The target is nucleoid-associated protein CMQ02_04040, from bacteria.

Target sequence: MNDLNDLMVKAQELKGKFEESQKNAENVQVTGESGGGLVKVRMNGKYQVERVGLEKSVLTEELTVVEDLIAAAVNSASGKVEQEKKELLGNAMGGINLPDGFKFPF

Starting antibody Fv, numbered sequentially along each chain: VH: EVQLQQPGPVLVKPGASVRMSCKASGYKFTIYAINWVKQSHGKSLEWIGIIYPHNGETKYNQKFKGKATLTVDTSSSTAYMELNSLTSEDSAVYYCTRSFFTAYGFFALDYWGQGTSVTVSS VL: DVVLTQTPLSLPVNIGDQASISCKSTKSLLFNKGANALDWYLQKPGQSPQLLIYLASNRASGVPDRFSGSGSGTDFTLKISRVEAEDLGVYYCFQSFDSPTFGSGTKLEIK

Predicted starting complex, target first:
Amino acid sequence: MNDLNDLMVKAQELKGKFEESQKNAENVQVTGESGGGLVKVRMNGKYQVERVGLEKSVLTEELTVVEDLIAAAVNSASGKVEQEKKELLGNAMGGINLPDGFKFPF
Amino acid sequence: EVQLQQPGPVLVKPGASVRMSCKASGYKFTIYAINWVKQSHGKSLEWIGIIYPHNGETKYNQKFKGKATLTVDTSSSTAYMELNSLTSEDSAVYYCTRSFFTAYGFFALDYWGQGTSVTVSS
Amino acid sequence: DVVLTQTPLSLPVNIGDQASISCKSTKSLLFNKGANALDWYLQKPGQSPQLLIYLASNRASGVPDRFSGSGSGTDFTLKISRVEAEDLGVYYCFQSFDSPTFGSGTKLEIK
């Protein structure tokens, strides 16, 4: 009885921390880049591209070079978002002690 | 035709510095990065560092920080490497090479200079 | 640092033989999108290195189709289906995944 109540309280606390982490993750903003900054992509925590910036010299290159630089900058940004999200979740969950074998109900 | 032209062999004294050039032609110099690679006699290749000509940013192999300095002159499409405080261990062939970046952000070294042989001799 | 170990260090062949060169990495070079950050270079005698294969399996421009690269993660292979005299030299693998490094080299030479 008390052990079950304790688990339910911890589950509600974890749910609250998880939901806060999700909201904080959506507010993350990162800048990915390629070619040492020839292309820069600003991305938010929902993986939405907010801006693409190109150095003017890129615009006169072969199409495949431009496409690869943009793709690389997007991939750089998405990797940074993923890293920031992992760090935010790790921070949110690090203060909670869980019994072995506990699984989140949510 | 992409070319990276490097000077011929140089002989230098221990303790001195040497600055070698890498003149690029046949492509837009500011788009592709220039890397430098050391090849010691009878040994494998070592990556020294990379420079991005459009802004002069550099990254170095930790082993060569303080030993090598990379610069560019975009008006002449020329990259430079300076090696300081030369010892016999710095005797090697030094290549400049152009990198392109794949869609994943990794780079490959698609064009190489012919190399500058540096001999450090008392 | 990522260490790339090549085997064999010396590979004697006859012209027309198949050749197979291994490169093993101490760290996975697999990027989450299925690309492996592993390249192959050939240095012919008296020449600069030249790019053969990038992203483990893509032939660079002008490289004959007798060269093929394969592998994923930590284990990579360069194959030459029929060795020609112009293929002799030292083969290096290279990674740009994390602090770029070259393999120790494999010398392809006549028996």

Every structure and binding outcome described here is a computational prediction rather than a measurement.

## Design 1

The first design changes heavy-chain lysine 28 to serine and isoleucine 31 to lysine. Lys28 hydrogen-bonds to target Thr60 and forms a salt bridge with Glu61, while Ile31 rests against target Leu38, Ser57, Val58 and Glu61. Here the substitutions sharply lower predicted binding, so the starting antibody remains the incumbent, the best design so far. No reliable pose emerges, plausibly because a salt bridge is removed and a charge enters a partly hydrophobic patch.

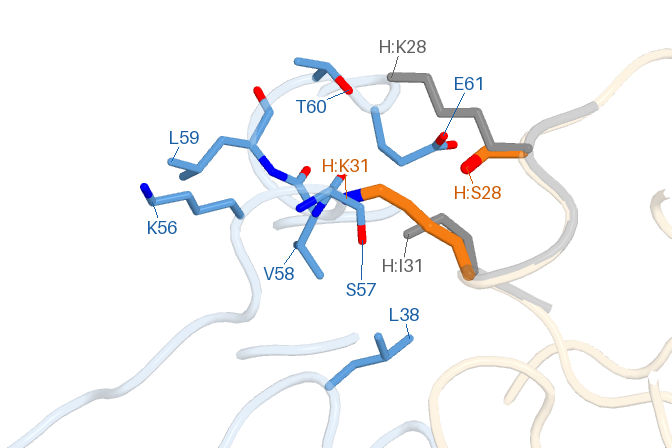
Heavy-chain lysine 28 to serine and isoleucine 31 to lysine are overlaid on the earlier pose near target Leu38, Thr60 and Glu61, with old side chains gray, new ones orange and target residues blue. Throughout, dashed lines are the polar contacts of just the one model drawn; only those that persist from model to model count as bonds in the text.

## Design 2

Heavy-chain isoleucine 31 to valine shortens the side chain against target Leu38, and light-chain lysine 33 to arginine alters a residue without steady contact. Predicted binding shows a large loss relative to the incumbent. The antibody cannot be placed confidently; the missing methyl group may matter, although neither substitution is tested alone.

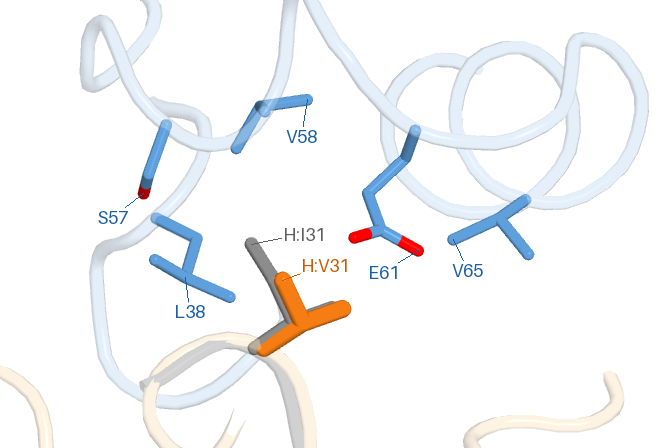
Heavy-chain isoleucine 31 to valine is overlaid near target Leu38 and Val58.

## Design 3

Heavy-chain isoleucine 31 to valine now accompanies heavy-chain glycine 105 to valine, at a position that grazes target Ala72. With both included, the antibody is expected to fall far short of the incumbent. The pose is again uncertain. Suspicion falls on the shared Val31, though Val105 could also strain its loop.

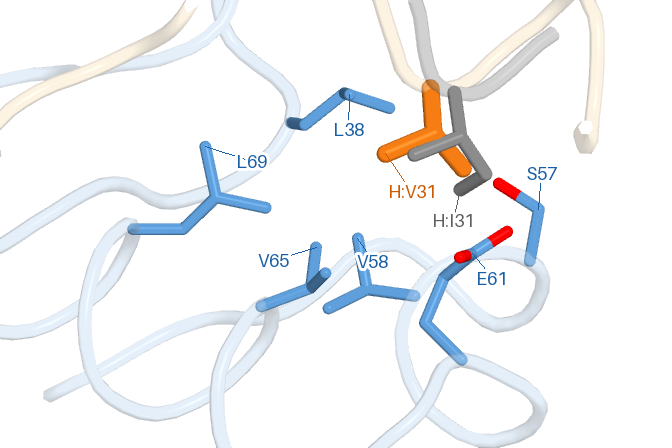
Heavy-chain isoleucine 31 to valine appears beside target Leu38, Val58 and Val65.

## Design 4

Heavy-chain tyrosine 52 to serine replaces a ring lying on target Gly35 and Gly36, while light-chain lysine 33 to threonine affects no steady contact. As a variant of the incumbent, this is a much weaker predicted binder. No dependable complex results. Glycines leave their backbone exposed, and serine probably cannot cover it as a flat ring does.

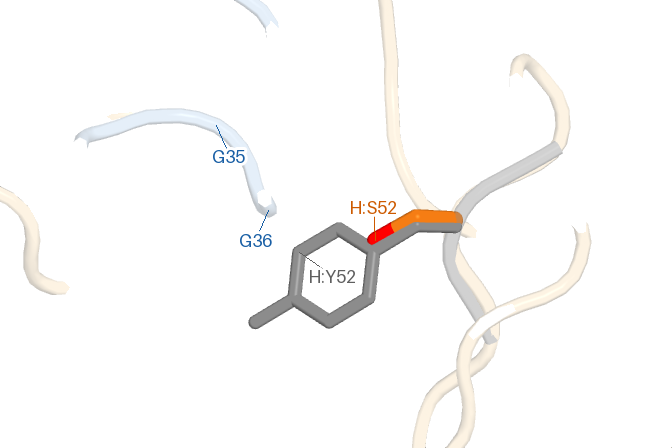
Heavy-chain tyrosine 52 to serine is overlaid near target Gly35 and Gly36.

## Design 5

Consider heavy-chain asparagine 55 to serine, phenylalanine 101 to isoleucine and glycine 105 to asparagine. Asn55 hydrogen-bonds to the backbone of target Gly36, Phe101 lies against target Gly35, and Gly105 skims target Ala72. The combination helps predicted binding and becomes the incumbent.

Ser55 keeps the Gly36 bond, and Ile101 lightly brushes target Gly35, Asp68, Leu69 and Ala72. Asn105 hydrogen-bonds to the target backbone at Glu33 and Ala72 and sits against Ser34 and Ala72. Heavy-chain His54 gains contact with target Glu55 but loses its bonds to the Gly35 and Gly36 backbone. The new amide, able to both donate and accept hydrogen bonds, may contribute, but its share is not isolated.

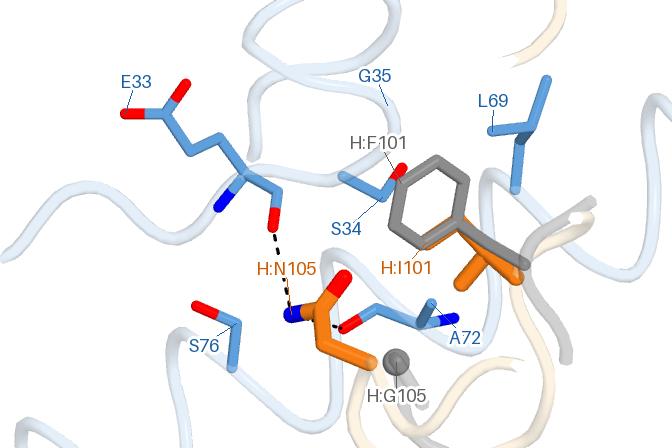
Heavy-chain glycine 105 to asparagine and phenylalanine 101 to isoleucine appear with target Glu33, Leu69 and Ala72.

## Design 6

Heavy-chain tyrosine 52 to leucine and serine 55 to glutamine replace the ring over target Gly35 and Gly36 and the hydroxyl bonded to Gly36. Set against the incumbent, this variant is predicted to bind far more weakly. Its placement is unresolved: branched leucine may fit the glycines poorly, or glutamine may be too long.

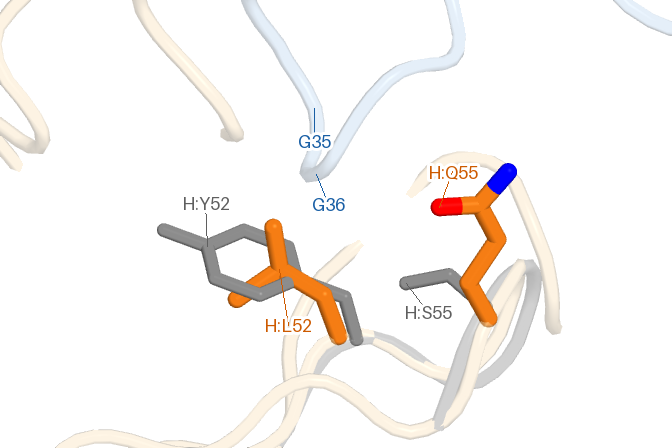
Heavy-chain tyrosine 52 to leucine and serine 55 to glutamine are overlaid near target Gly35 and Gly36.

## Design 7

Heavy-chain phenylalanine 107 to isoleucine and light-chain asparagine 58 to lysine change two residues lacking steady target contact. Here the substitutions greatly raise predicted binding, and both are carried forward.

Neither new residue engages the target consistently. Elsewhere, heavy-chain Ile101 settles against target Asp68 and Leu69, and light-chain Phe31 meets target Asn75. Heavy-chain Ser55 loses its bond to target Gly36, and heavy-chain Asn105 releases target Ala72. The loops may have shifted toward the target's helical surface, but the contacts do not directly explain the gain.

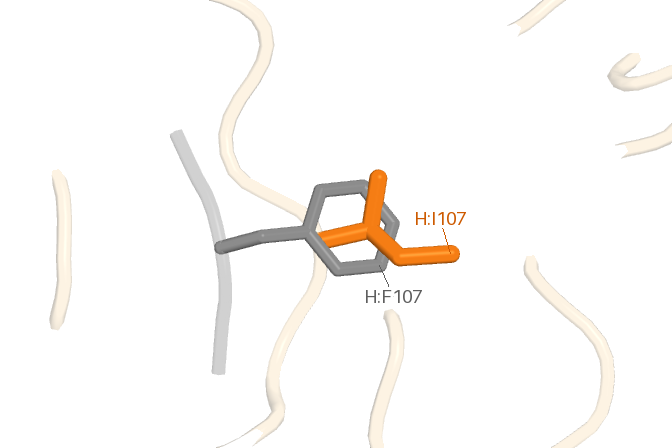
Heavy-chain phenylalanine 107 to isoleucine is shown, with no target residue near enough to draw.

## Design 8

This design changes heavy-chain lysine 28 to asparagine and asparagine 105 to phenylalanine. Lys28 holds target Thr60 and Glu61, while Asn105 bonds to the target's Glu33 backbone and touches Ser34. For computed binding, the result is a large loss against the incumbent. No trustworthy pose is found, perhaps because asparagine cannot form the salt bridge and phenylalanine cannot replace the amide's hydrogen bond.

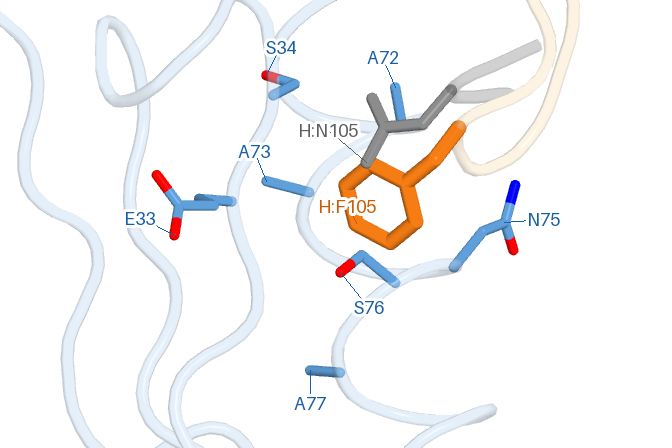
Heavy-chain asparagine 105 to phenylalanine is overlaid near target Glu33, Ser34 and Ala72.

## Design 9

The heavy-chain substitutions are tyrosine 52 to phenylalanine, histidine 54 to asparagine and tyrosine 104 to threonine. On the target, the old rings respectively cover Gly35 and Gly36, Gly37 and Leu38, and Asn75. As long as all three changes are included, the antibody is expected to trail the incumbent badly. The binding geometry is uncertain, possibly because two packing rings disappear together.

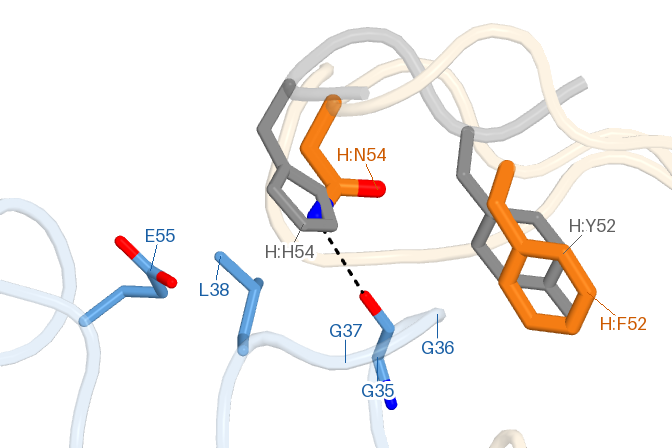
Heavy-chain histidine 54 to asparagine and tyrosine 52 to phenylalanine appear with target Gly35 through Leu38.

## Design 10

Heavy-chain isoleucine 101 to threonine accompanies heavy-chain alanine 103 to leucine. Ile101 contacts target Val65, Asp68 and Leu69, and the Ala103 backbone hydrogen-bonds to target Ala72 and Asn75. This variant of the incumbent is a weaker predicted binder.

Thr101 retains only Leu69. Leu103 keeps both bonds and adds contact with target Asp68, while light-chain Phe31 leaves target Asn75. The smaller, polar threonine probably surrenders more packing than leucine restores.

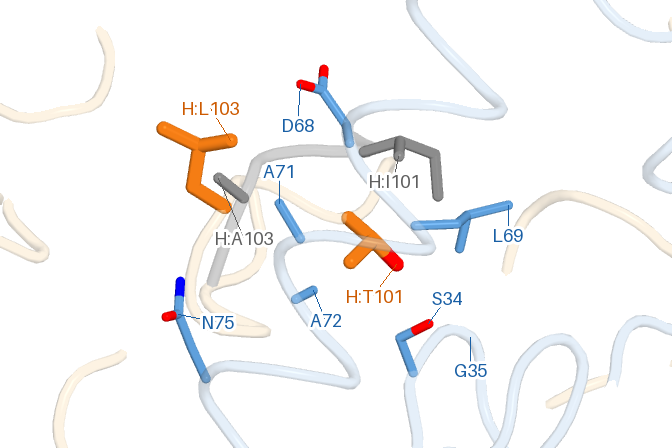
Heavy-chain isoleucine 101 to threonine and alanine 103 to leucine appear with target Asp68, Leu69 and Ala72.

## Design 11

Consider next heavy-chain tyrosine 52 to phenylalanine and phenylalanine 100 to leucine. Tyr52 covers target Gly35 and Gly36, whereas Phe100 has no stable target partner. The pair improves predicted binding and passes into the new incumbent.

Phe52 covers the same glycines and Leu100 makes no steady contact, leaving the gain unexplained. The hydroxyl appears dispensable, which suggests that the loss in design 9 involves its other substitutions.

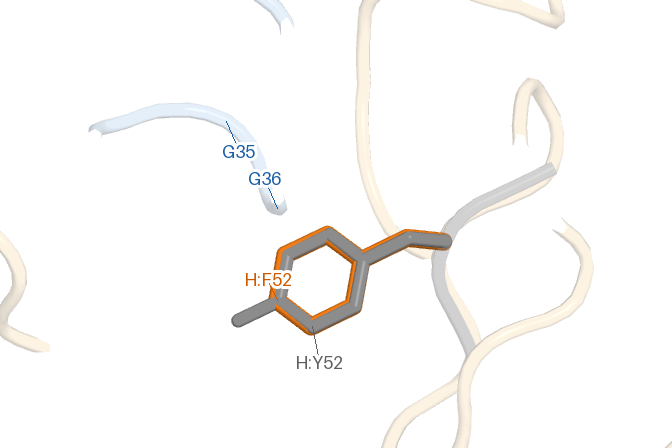
Heavy-chain tyrosine 52 to phenylalanine appears beside target Gly35 and Gly36.

## Design 12

Heavy-chain lysine 28 to arginine and histidine 54 to phenylalanine join light-chain phenylalanine 31 to leucine. On the target, Lys28 holds Thr60 and Glu61, His54 touches Leu38, and Phe31 meets Asn75 and Gly79. Set against the incumbent, the variant is modelled as a weaker binder.

Arg28 keeps the salt bridge and one Thr60 bond and gains a bond to the target's Ser57 backbone, but loses lysine's packing. Phe54 spans target Gly37, Leu38 and Glu55, and heavy-chain Ser55 regains its bond to target Gly36. However, Leu31 makes no steady contact, and light-chain Asn32 loses its hydrogen bond to target Ser78. These losses may outweigh the additions.

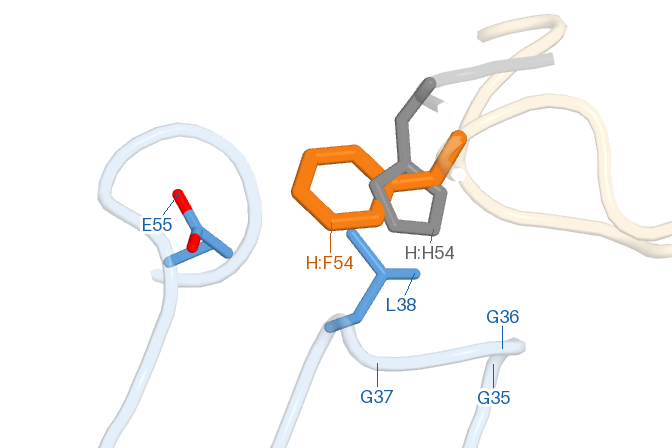
Heavy-chain histidine 54 to phenylalanine appears with target Gly37, Leu38 and Glu55.

## Design 13

Heavy-chain threonine 30 to isoleucine and asparagine 105 to tyrosine replace a marginal contact with target Leu38 and the amide at target Glu33 and Ser34. Here the pair lowers predicted binding far below the incumbent's. No credible pose emerges; as in design 8, a ring may be too bulky at position 105.

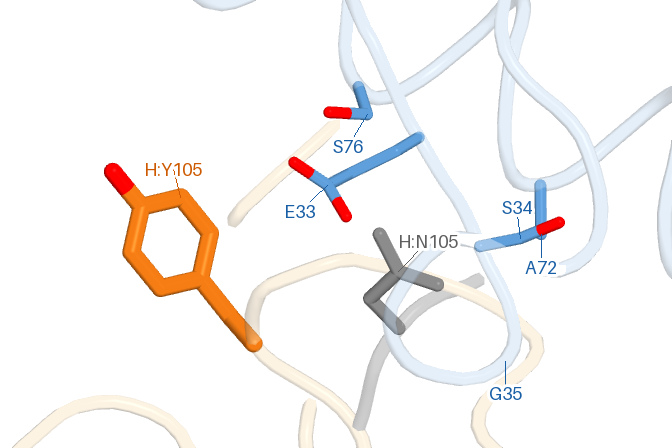
Heavy-chain asparagine 105 to tyrosine is overlaid near target Glu33, Ser34 and Ala72.

## Design 14

Heavy-chain threonine 30 to tyrosine is paired with heavy-chain isoleucine 31 to leucine. Thr30 grazes target Leu38, and Ile31 presses against target Leu38, Ser57 and Glu61. The binding prediction is a large loss relative to the incumbent. The complex is poorly defined, so the site may need isoleucine's particular shape, or Tyr30 may crowd it.

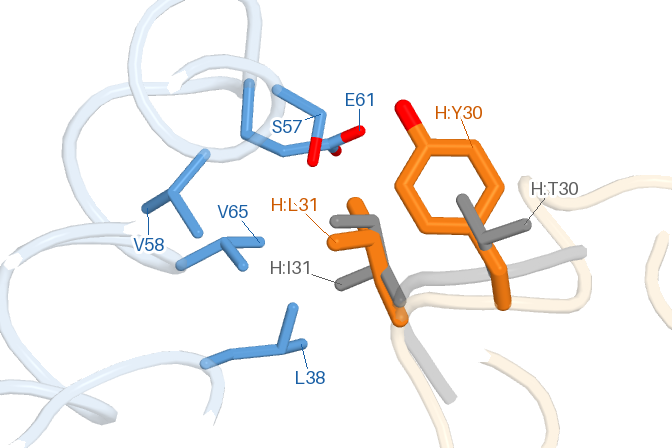
Heavy-chain threonine 30 to tyrosine and isoleucine 31 to leucine appear with target Leu38, Ser57 and Glu61.

## Design 15

This design changes heavy-chain lysine 28 to leucine, isoleucine 31 to asparagine and tyrosine 104 to phenylalanine. Their target partners include Glu61, Leu38 and Asn75, respectively. With these included, the antibody is expected to underperform the incumbent by a wide margin. It finds no convincing pose, plausibly because the salt bridge is removed and a hydrophobic contact turns polar.

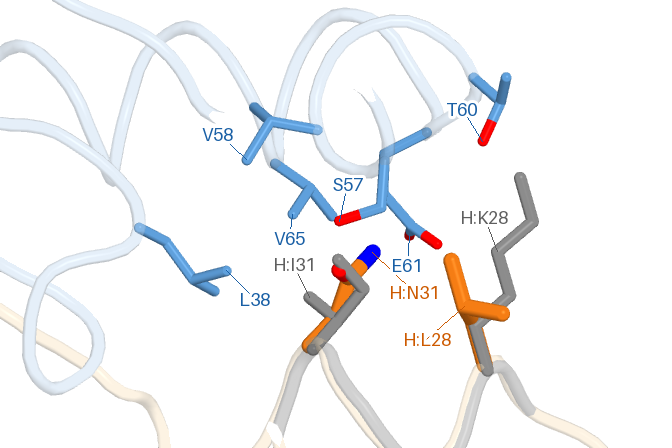
Heavy-chain lysine 28 to leucine and isoleucine 31 to asparagine are overlaid near target Leu38, Thr60 and Glu61.

## Design 16

Heavy-chain isoleucine 101 to phenylalanine and asparagine 105 to glycine restore two starting residues. Ile101 contacts target Val65, Asp68 and Leu69, and Asn105 engages target Glu33 and Ser34. As a variant of the incumbent, this is a far weaker predicted binder.

Phe101 lies on target Gly35 and Leu69, while Gly105 only brushes target Ala72 and Phe106. Heavy-chain Ala103 gains contact with target Asp68, but heavy-chain Lys28 and Tyr104 lose their packing against target Glu61 and Asn75, and light-chain Asn32 releases target Ser78. Together, Ile101 and Asn105 seem to seat the wider interface.

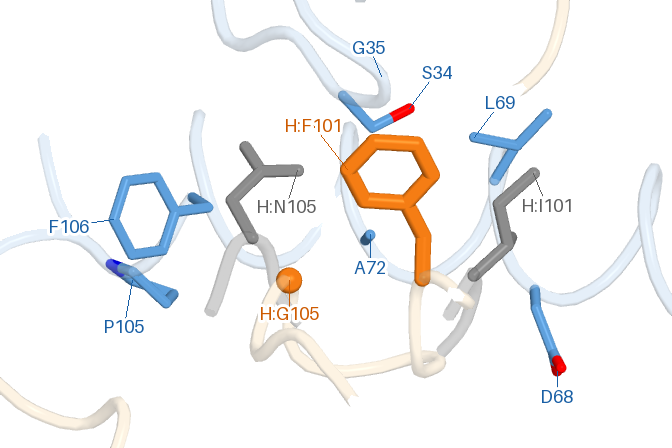
Heavy-chain isoleucine 101 to phenylalanine and asparagine 105 to glycine appear with target Gly35, Leu69 and Ala72.

## Design 17

Now take heavy-chain threonine 30 to asparagine, isoleucine 101 to phenylalanine and threonine 102 to leucine. On the target, Thr30 skims Leu38, Ile101 contacts Val65, Asp68 and Leu69, and Thr102 grazes Asp68 and Ala72. The combination severely hurts predicted binding, and the incumbent stands. The pose is indeterminate; Phe101 may again suit the helical surface poorly, though its companions could contribute.

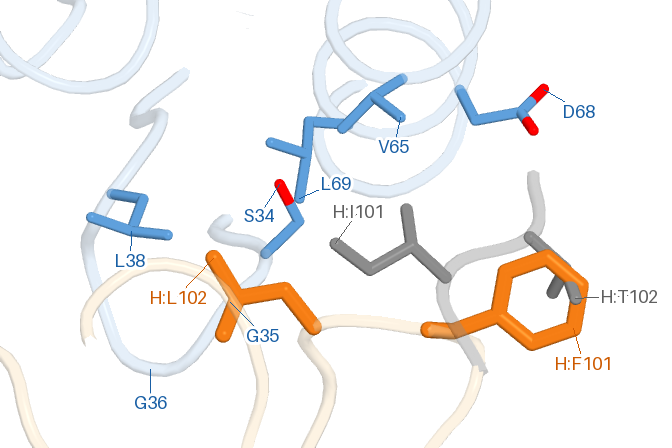
Heavy-chain isoleucine 101 to phenylalanine and threonine 102 to leucine are overlaid near target Val65, Asp68 and Leu69.

## What the predictions favor

Design 11 is best overall, with a confidently modelled interface and far better predicted binding than the start. It carries heavy-chain Phe52, Ser55, Leu100, Ile101, Asn105 and Ile107, with light-chain Lys58.

Final sequence: VH: EVQLQQPGPVLVKPGASVRMSCKASGYKFTIYAINWVKQSHGKSLEWIGIIFPHSGETKYNQKFKGKATLTVDTSSSTAYMELNSLTSEDSAVYYCTRSLITAYNFIALDYWGQGTSVTVSS VL: DVVLTQTPLSLPVNIGDQASISCKSTKSLLFNKGANALDWYLQKPGQSPQLLIYLASKRASGVPDRFSGSGSGTDFTLKISRVEAEDLGVYYCFQSFDSPTFGSGTKLEIK

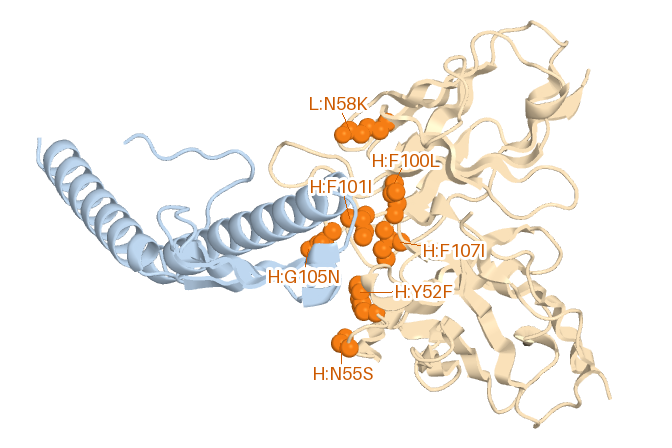
The whole final complex shows the target in pale blue and the antibody in pale orange, with substituted side chains as orange spheres.

Because substitutions always come in groups, individual preferences remain inferences. Among heavy-chain positions, the predictions favor a positive lysine at 28 for target Thr60 and Glu61, isoleucine at 31 and histidine at 54 against target Leu38, and an aromatic ring at 52 over target Gly35 and Gly36. They also favor isoleucine at 101 against target Val65, Asp68 and Leu69, and a small amide at 105 for the target's Glu33 backbone. The heavy-chain Ala103 backbone and Tyr104 ring, with aromatic Phe31 and polar Asn32 of the light chain, hold the target from Ala72 to Gly79.

The predictions discourage removing the charge at heavy-chain 28, replacing heavy-chain Ile31 even conservatively, and losing the rings at heavy-chain 52 or light-chain 31. They likewise weigh against threonine or phenylalanine at heavy-chain 101, and against glycine or a bulky ring at heavy-chain 105.